Mutations in a nanobody modelled against a Bacteroidota ClpS protein

The target was the adaptor protein ClpS core domain-containing protein from Bacteroidota.

Target sequence: MDLNPEEQEIGKVDVLASKEHQIILHNDDVNTFDHVINCLIRYCEHTLEQAEQCAYIVHYKGKCVVKTGSFEDLEPRCTSLLKAGLSAELV

Starting nanobody (VHH), numbered sequentially along the chain: EVQLVESGGGLVQPGRSLTLSCAASGFSLNSYIMGWYRQAPGKQRELVAAIFRGLTNYADSVKGRFTISRDNAKNSIYLQMNSLRPEDTALYYCAAVKFNSKEPSYWGQGTQVTVSS

Backbone model:
């Protein structure tokens, strides 16, 4: 049985639809540690310790993955981070 | 107005201990990375230890001998210096670092530590 292009395309779409996404927080020169930490707790559901560690990593390394999950879960979280003035991206 | 005031420096013999204090005013310690830096004569200022909330970091030359700590109630940080060596002789500065800043935003005036026989 050779190929079924439509089944292969559906399979590729299913793999892409199940692809895990990430929110990456980038460093910036306008936010305080307190604001970044509070946003991570509120919008990414971090514990205090997770948010502190992520802010520390962003400060020294320039970026940190702050959440992984489906596009449907992450898109509103990333939007909230952006509205709060943070340099977030969804990938 | 932000102020950082160091104290506790002095002349000590090798192998002895000394505790430095830095009292901060005008801001909360939790809002900054707090650090101790030192500058020996003819040398560049170097980071000795840093503390951000529950996270600490140390220069390799002082690991196991120096301990940074904080007291939020007194809005102060400390540097416990054990097993002091002549190479630790320097002017010690307290400093505060804002998010995303490569250099400290605020500095104290410094306190002299001299380790000598």
């Amino acid at each position: 049985m050779d190929l079924n292009p439509e089944e292969q395309e559906i399979g590729k779409v299913d793999v892409l639809a199940s692809k895990e996404h990430q929110i990456i927080l980038h460093n910036d020169d306008v936010n305080t540690f307190d604001h970044v930490i509070n946003c991570l707790i509120r919008y990414c559901e971090h514990t205090l310790e997770q948010a502190e560690q992520c802010a520390y990593i962003v400060h020294y390394k320039g970026k940190c993955v702050v959440k992984t999950g489906s596009f449907e879960d992450l898109e509103p979280r990333c939007t909230s981070l952006l509205k709060a003035g943070l340099s977030a991206e969804l990938v | 107005e932000v102020q950082l005031v160091e104290s506790g420096g002095g002349l000590v013999q090798p192998g002895r201990s000394l505790t430095l204090s830095c009292a901060a005013s005008g801001f909360s310690l939790n809002s900054y990375i707090m650090g101790w830096y030192r500058q020996a004569p003819g040398k560049q200022r170097e980071l000795v230890a840093a503390i951000f909330r529950g996270l600490t970091n140390y220069a390799d030359s002082v690991k196991g001998r120096f301990t940074i700590s904080r007291d939020n109630a007194k809005n102060s940080i400390y540097l416990q210096m054990n097993s002091l060596r002549p190479e630790d002789t320097a002017l010690y500065y307290c400093a505060a670092v804002k998010f995303n800043s490569k250099e400290p935003s605020y500095w104290g005036q410094g306190t002299q530590v001299t380790v000598s026989s």

All structures and effects on binding were computational predictions, not measurements.

In the first step, N57Q+V97T was predicted to make the binder stick more tightly, and both mutations were carried forward. In CDR2, N57 had only grazed target Y56, whereas Q57 lay against target Y60 and hydrogen-bonded to it. Position 97 in CDR3 stayed at the margin of target F33 and H59. The longer reach of glutamine offered a plausible explanation, although neither mutation was tried alone.

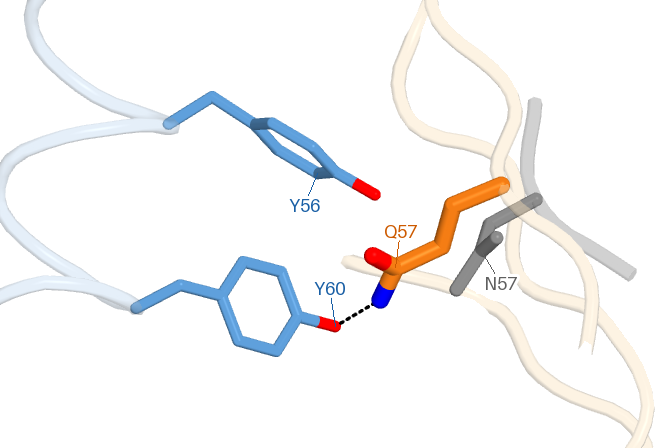
Binder N57Q with target Y56 and Y60, showing the old side chain in gray, the new one in orange and target residues in blue. In every panel, a dashed line is a polar contact in that particular model; the description keeps to bonds found in a majority of the models.

Next, S31L+N100T was examined, and predicted binding was diminished. In CDR1, S31 had hydrogen-bonded to target D34, while leucine could only rest against that acidic residue. In CDR3, T100 still touched target D29 and V30 but lacked the bond from N100 to the backbone of target N31. Binder Q57 also switched its hydrogen bond from target Y60 to Y56. Either mutation could have been responsible.

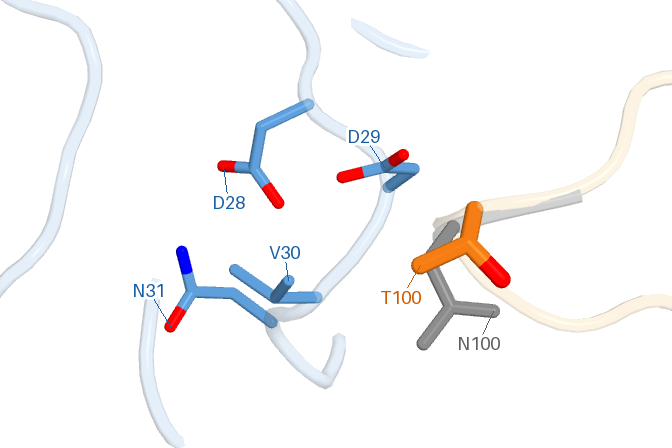
Binder N100T with target D28, D29, V30 and N31.

When R53N+F99Q was evaluated, the binder was predicted to bind far more weakly than the running best. R53 in CDR2 had formed salt bridges with target D34 and E52. F99 in CDR3 had nestled among target N31, T32, F33, V36, A55, V58 and H59, with its backbone hydrogen-bonded to H59. The variant could not be placed reliably, and the cost of losing the charge could not be separated from that of losing the ring.

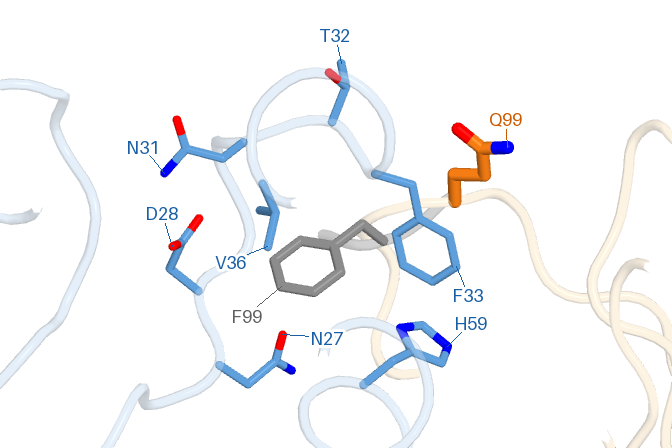
Binder F99Q with target residues including T32, F33, V36 and H59.

If tested, R53Y would be expected to come out far behind the running best. Tyrosine lay against target I37 and E52, but both salt bridges were gone. A neutral ring appeared to be a poor substitute for a positive charge between two target carboxylates.

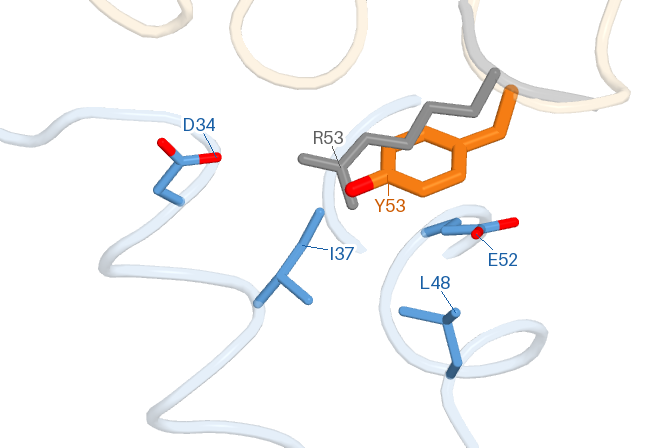
Binder R53Y with target D34, I37, L48 and E52.

Q57S amounted to a downgrade in predicted binding. Serine hydrogen-bonded to target Y56 through both its side chain and its backbone, but gave up the hydrogen bond and packing that glutamine had with target Y60. This suggested that reaching Y60 mattered more than adding bonds to Y56.

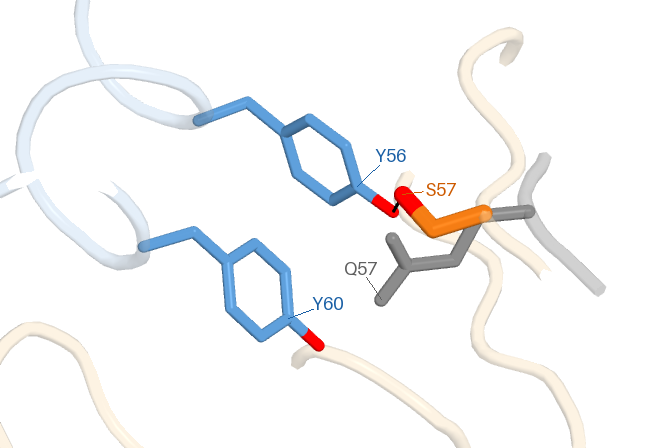
Binder Q57S with target Y56 and Y60.

Put simply, F99I made the modelled binder hold the target far less tightly. The broad contacts of phenylalanine gave way to a complex with no dependable arrangement. Since isoleucine is also hydrophobic, the site around target F33, V36 and H59 probably required the size or flatness of the ring as well.

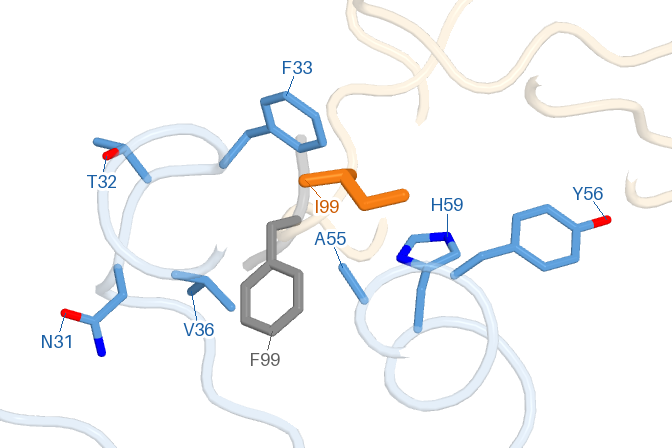
Binder F99I with target residues including F33, V36, A55 and H59.

The next step examined F99V, which greatly diminished computed binding. Again, the position of the binder on the target was uncertain. Valine branches close to the backbone like isoleucine and is smaller still, so it presumably left much of the space occupied by phenylalanine empty.

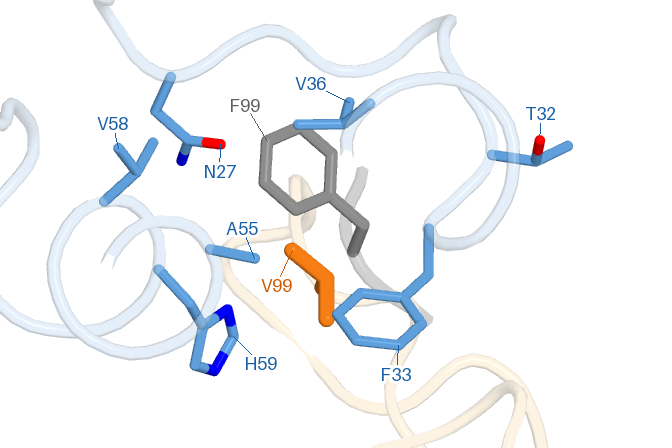
Binder F99V with target residues including F33, V36, V58 and H59.

Evaluated alone, F99Q was predicted to bind far more weakly than the running best. Of the target residues that had surrounded the ring, glutamine retained only T32 and F33, and the backbone bond to target H59 disappeared. Elsewhere, binder S31 lost its bond to target D34, binder Q57 moved its hydrogen bond from target Y60 to Y56, and binder R53 gained contact with target I37. A flexible polar side chain here seemed to unsettle all three binding loops.

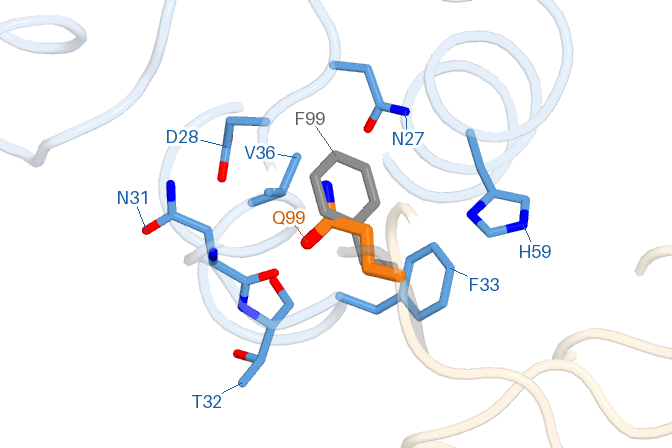
Binder F99Q with target residues including N31, T32, F33 and H59.

In a test, I33P+F99L would be expected to fall far behind the running best. Binder I33 in CDR1 had sat against target F33, Y56, H59 and Y60, sharing F33 and H59 with binder F99. No trustworthy placement emerged for the variant. Proline may have strained the backbone and leucine may have filled the ring's site poorly, but their effects were not isolated.

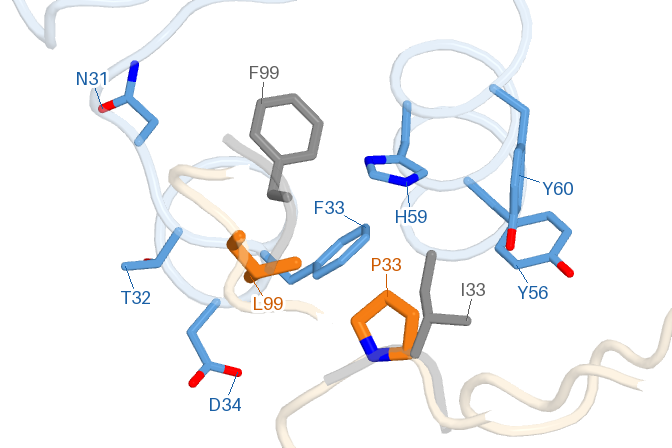
Binder I33P+F99L laid onto the earlier design's pose, with target residues including F33, Y56, H59 and Y60.

F52I+F99Y represented a large downgrade in predicted binding. Binder F52 in CDR2 had contacted target F33, I37, E52 and Y56, a helical surface well suited to a broad nonpolar side chain. The variant removed that ring and added a hydroxyl to the ring at position 99. Either change might have spoiled the fit, and the modelled complex was too uncertain to tell which.

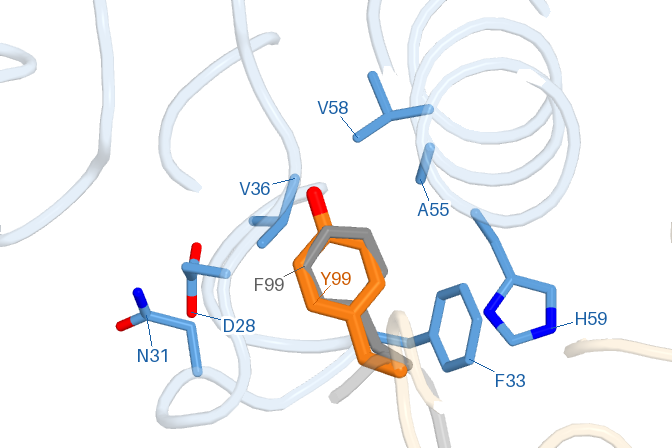
Binder F99Y with target residues including F33, V36, A55, V58 and H59.

In short, I33Y made the binder's predicted grip far looser. Isoleucine had fitted against the rings of target F33, Y56, H59 and Y60, whereas the tyrosine variant found no convincing position. The larger, more rigid side chain probably crowded a space already bounded by aromatic residues.

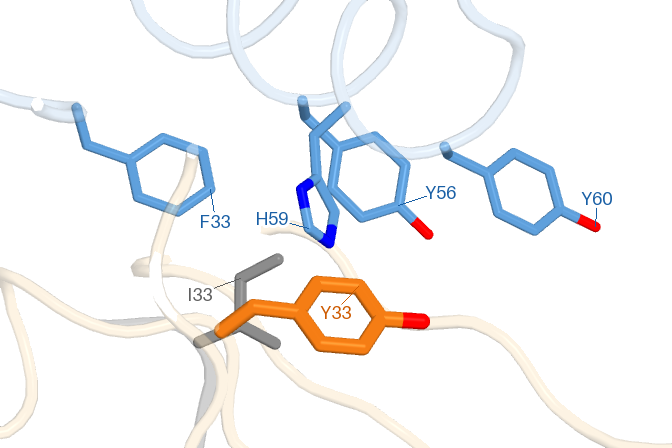
Binder I33Y with target F33, Y56, H59 and Y60.

N100G was then examined, and predicted binding was greatly enhanced. N100 had leaned on the target loop at D29 and V30 and bonded to the backbone of target N31. Glycine gave up these contacts and made a backbone hydrogen bond to target H59, a role previously held by binder F99. Lacking a side chain, glycine can adopt backbone angles unfavorable to other residues, which may have let CDR3 settle more comfortably. The mutation joined N57Q+V97T in the running best.

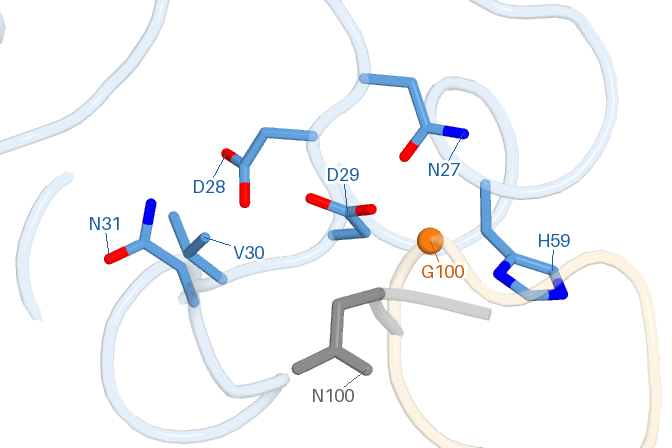
Binder N100G with target N27, D28, D29, V30, N31 and H59.

On evaluation, Q57I gave weaker computed binding than the new running best. In that design, Q57 hydrogen-bonded to both target Y56 and Y60 and rested against Y60. Isoleucine, whose side chain cannot form hydrogen bonds, only skimmed the two tyrosines, and binder I33 lost contact with target Y56. The tyrosines appeared to favor a polar partner long enough to reach both.

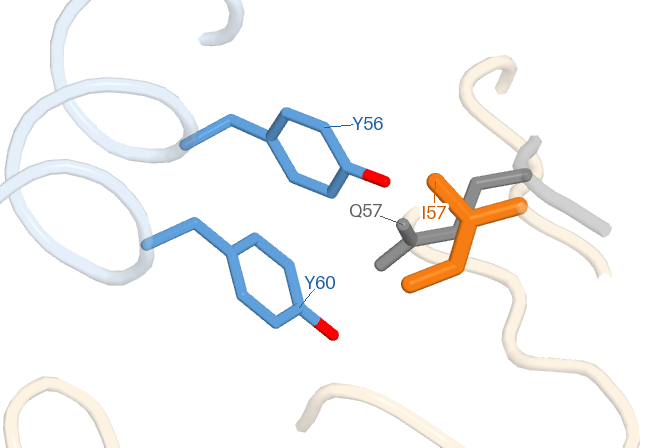
Binder Q57I with target Y56 and Y60.

If tested, I33M+F99H would be expected to come out far behind the running best. Binder I33 had remained against target F33, Y56, H59 and Y60, and binder F99 had been enclosed by target D28, N31, T32, F33, V36, V58 and H59. The variant yielded no reliable complex. Histidine offers a smaller, more polar ring than phenylalanine, and methionine is longer and more flexible than isoleucine, so either could have loosened the packing.

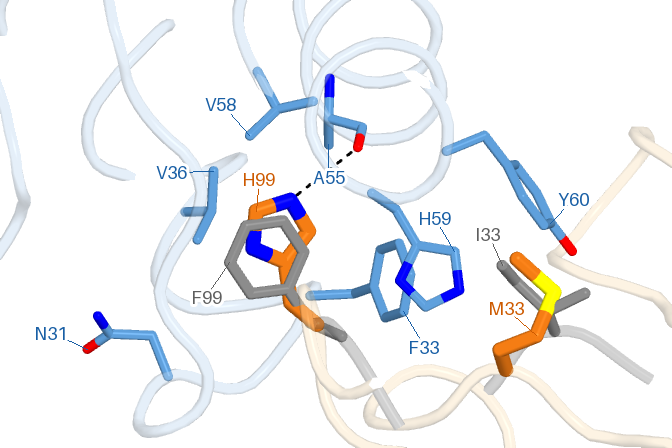
Binder I33M+F99H with target residues including F33, V36, H59 and Y60.

With G100 now in place, R53Y amounted to a downgrade in predicted binding. Tyrosine again contacted target I37 and E52 at the expense of the salt bridges to target D34 and E52, while binder L55 gained contact with target Q53. The penalty was milder than before, but both backgrounds pointed to a preference for the positive charge.

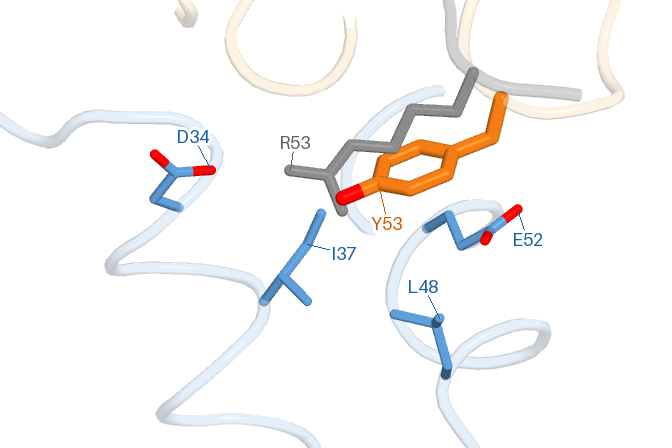
Binder R53Y with target D34, I37, L48 and E52.

Put simply, L55V made the modelled binder stick less tightly. Leucine at this CDR2 position had rested against target Y56, and valine did the same, so the contacts did not explain the loss. The shorter side chain may have covered the tyrosine ring less fully.

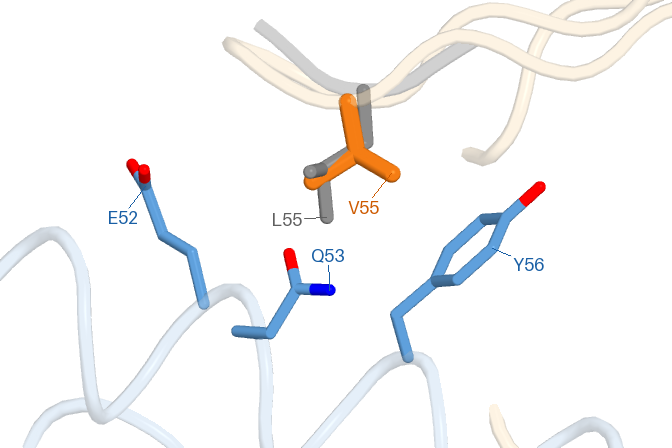
Binder L55V with target E52, Q53 and Y56.

Q57Y was examined next, and computed binding was greatly diminished. The hydrogen bonds from glutamine to target Y56 and Y60 were lost, along with its packing against Y60, and the new tyrosine merely brushed Y56. Although tyrosine carries a hydroxyl, its bulky, rigid ring probably could not place that group where the glutamine amide had been.

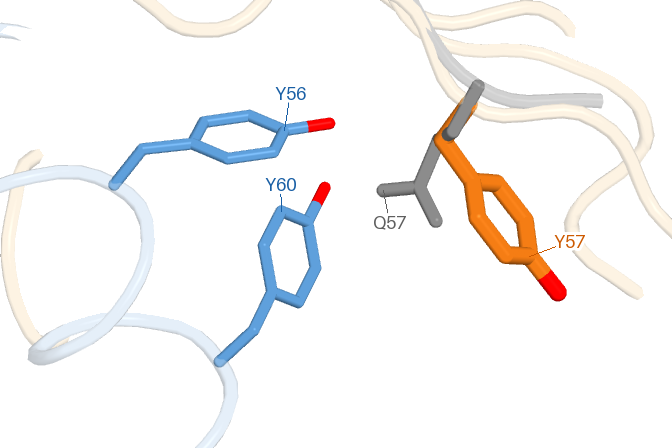
Binder Q57Y with target Y56 and Y60.

When A50L+S101Y was evaluated, the binder was predicted to bind about as strongly as the running best, and the pair was not kept. In CDR2, A50 had been at the fringe of target Y56 and Y60, whereas leucine lay against Y60. In CDR3, S101 had only grazed target H59, whereas tyrosine rested against target D29 and hydrogen-bonded to its backbone. The added contacts brought no net benefit, and the structure did not show why.

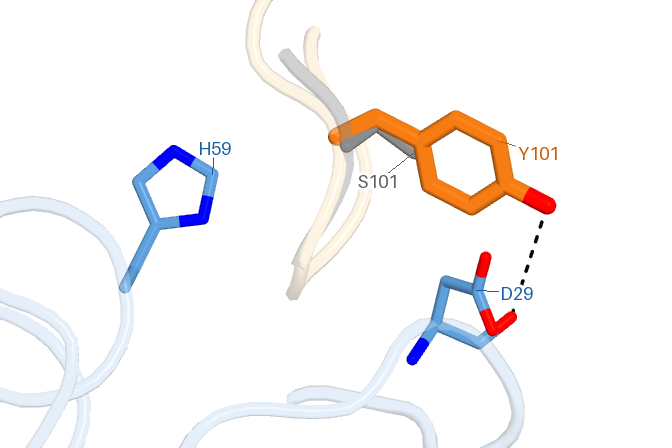
Binder S101Y with target D29 and H59.

The best design overall carried N57Q+V97T+N100G. It was predicted to bind far better than the starting nanobody, and its interface was modelled with confidence.

Final nanobody sequence: EVQLVESGGGLVQPGRSLTLSCAASGFSLNSYIMGWYRQAPGKQRELVAAIFRGLTQYADSVKGRFTISRDNAKNSIYLQMNSLRPEDTALYYCAATKFGSKEPSYWGQGTQVTVSS

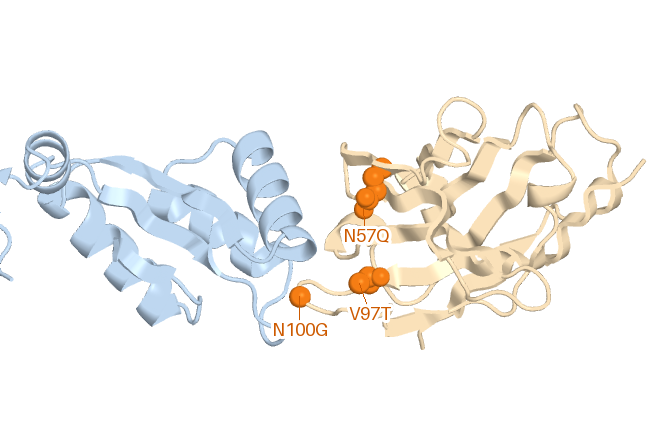
The whole final complex, with the target in pale blue, the binder in pale orange and the side chains that differ from the start as orange spheres.

Taken together, the predictions favored a closely fitted nonpolar core of binder F99, I33 and F52 around target F33. Phenylalanine at position 99 had the strongest support: isoleucine, valine and glutamine each caused a large loss alone, and pairs containing leucine, tyrosine or histidine also fell far behind. Binder position 33 favored isoleucine over the bulkier tyrosine, while proline and methionine there, like isoleucine at position 52, were tried only alongside changes to F99. At binder position 55, leucine was preferred to valine against target Y56.

Around this core, the predictions favored arginine at binder position 53 to pair with target D34 and E52, and glutamine at position 57 to hydrogen-bond to target Y56 and Y60. Tyrosine at either position was disfavored, as were serine and isoleucine at 57. Binder S31 supplied a further bond to target D34, although its contribution was not isolated. At binder position 100, glycine was favored, with its backbone bonded to target H59. The largest predicted gain thus came from removing a side chain, while enlarging those at binder positions 50 and 101 added contacts without improving predicted binding.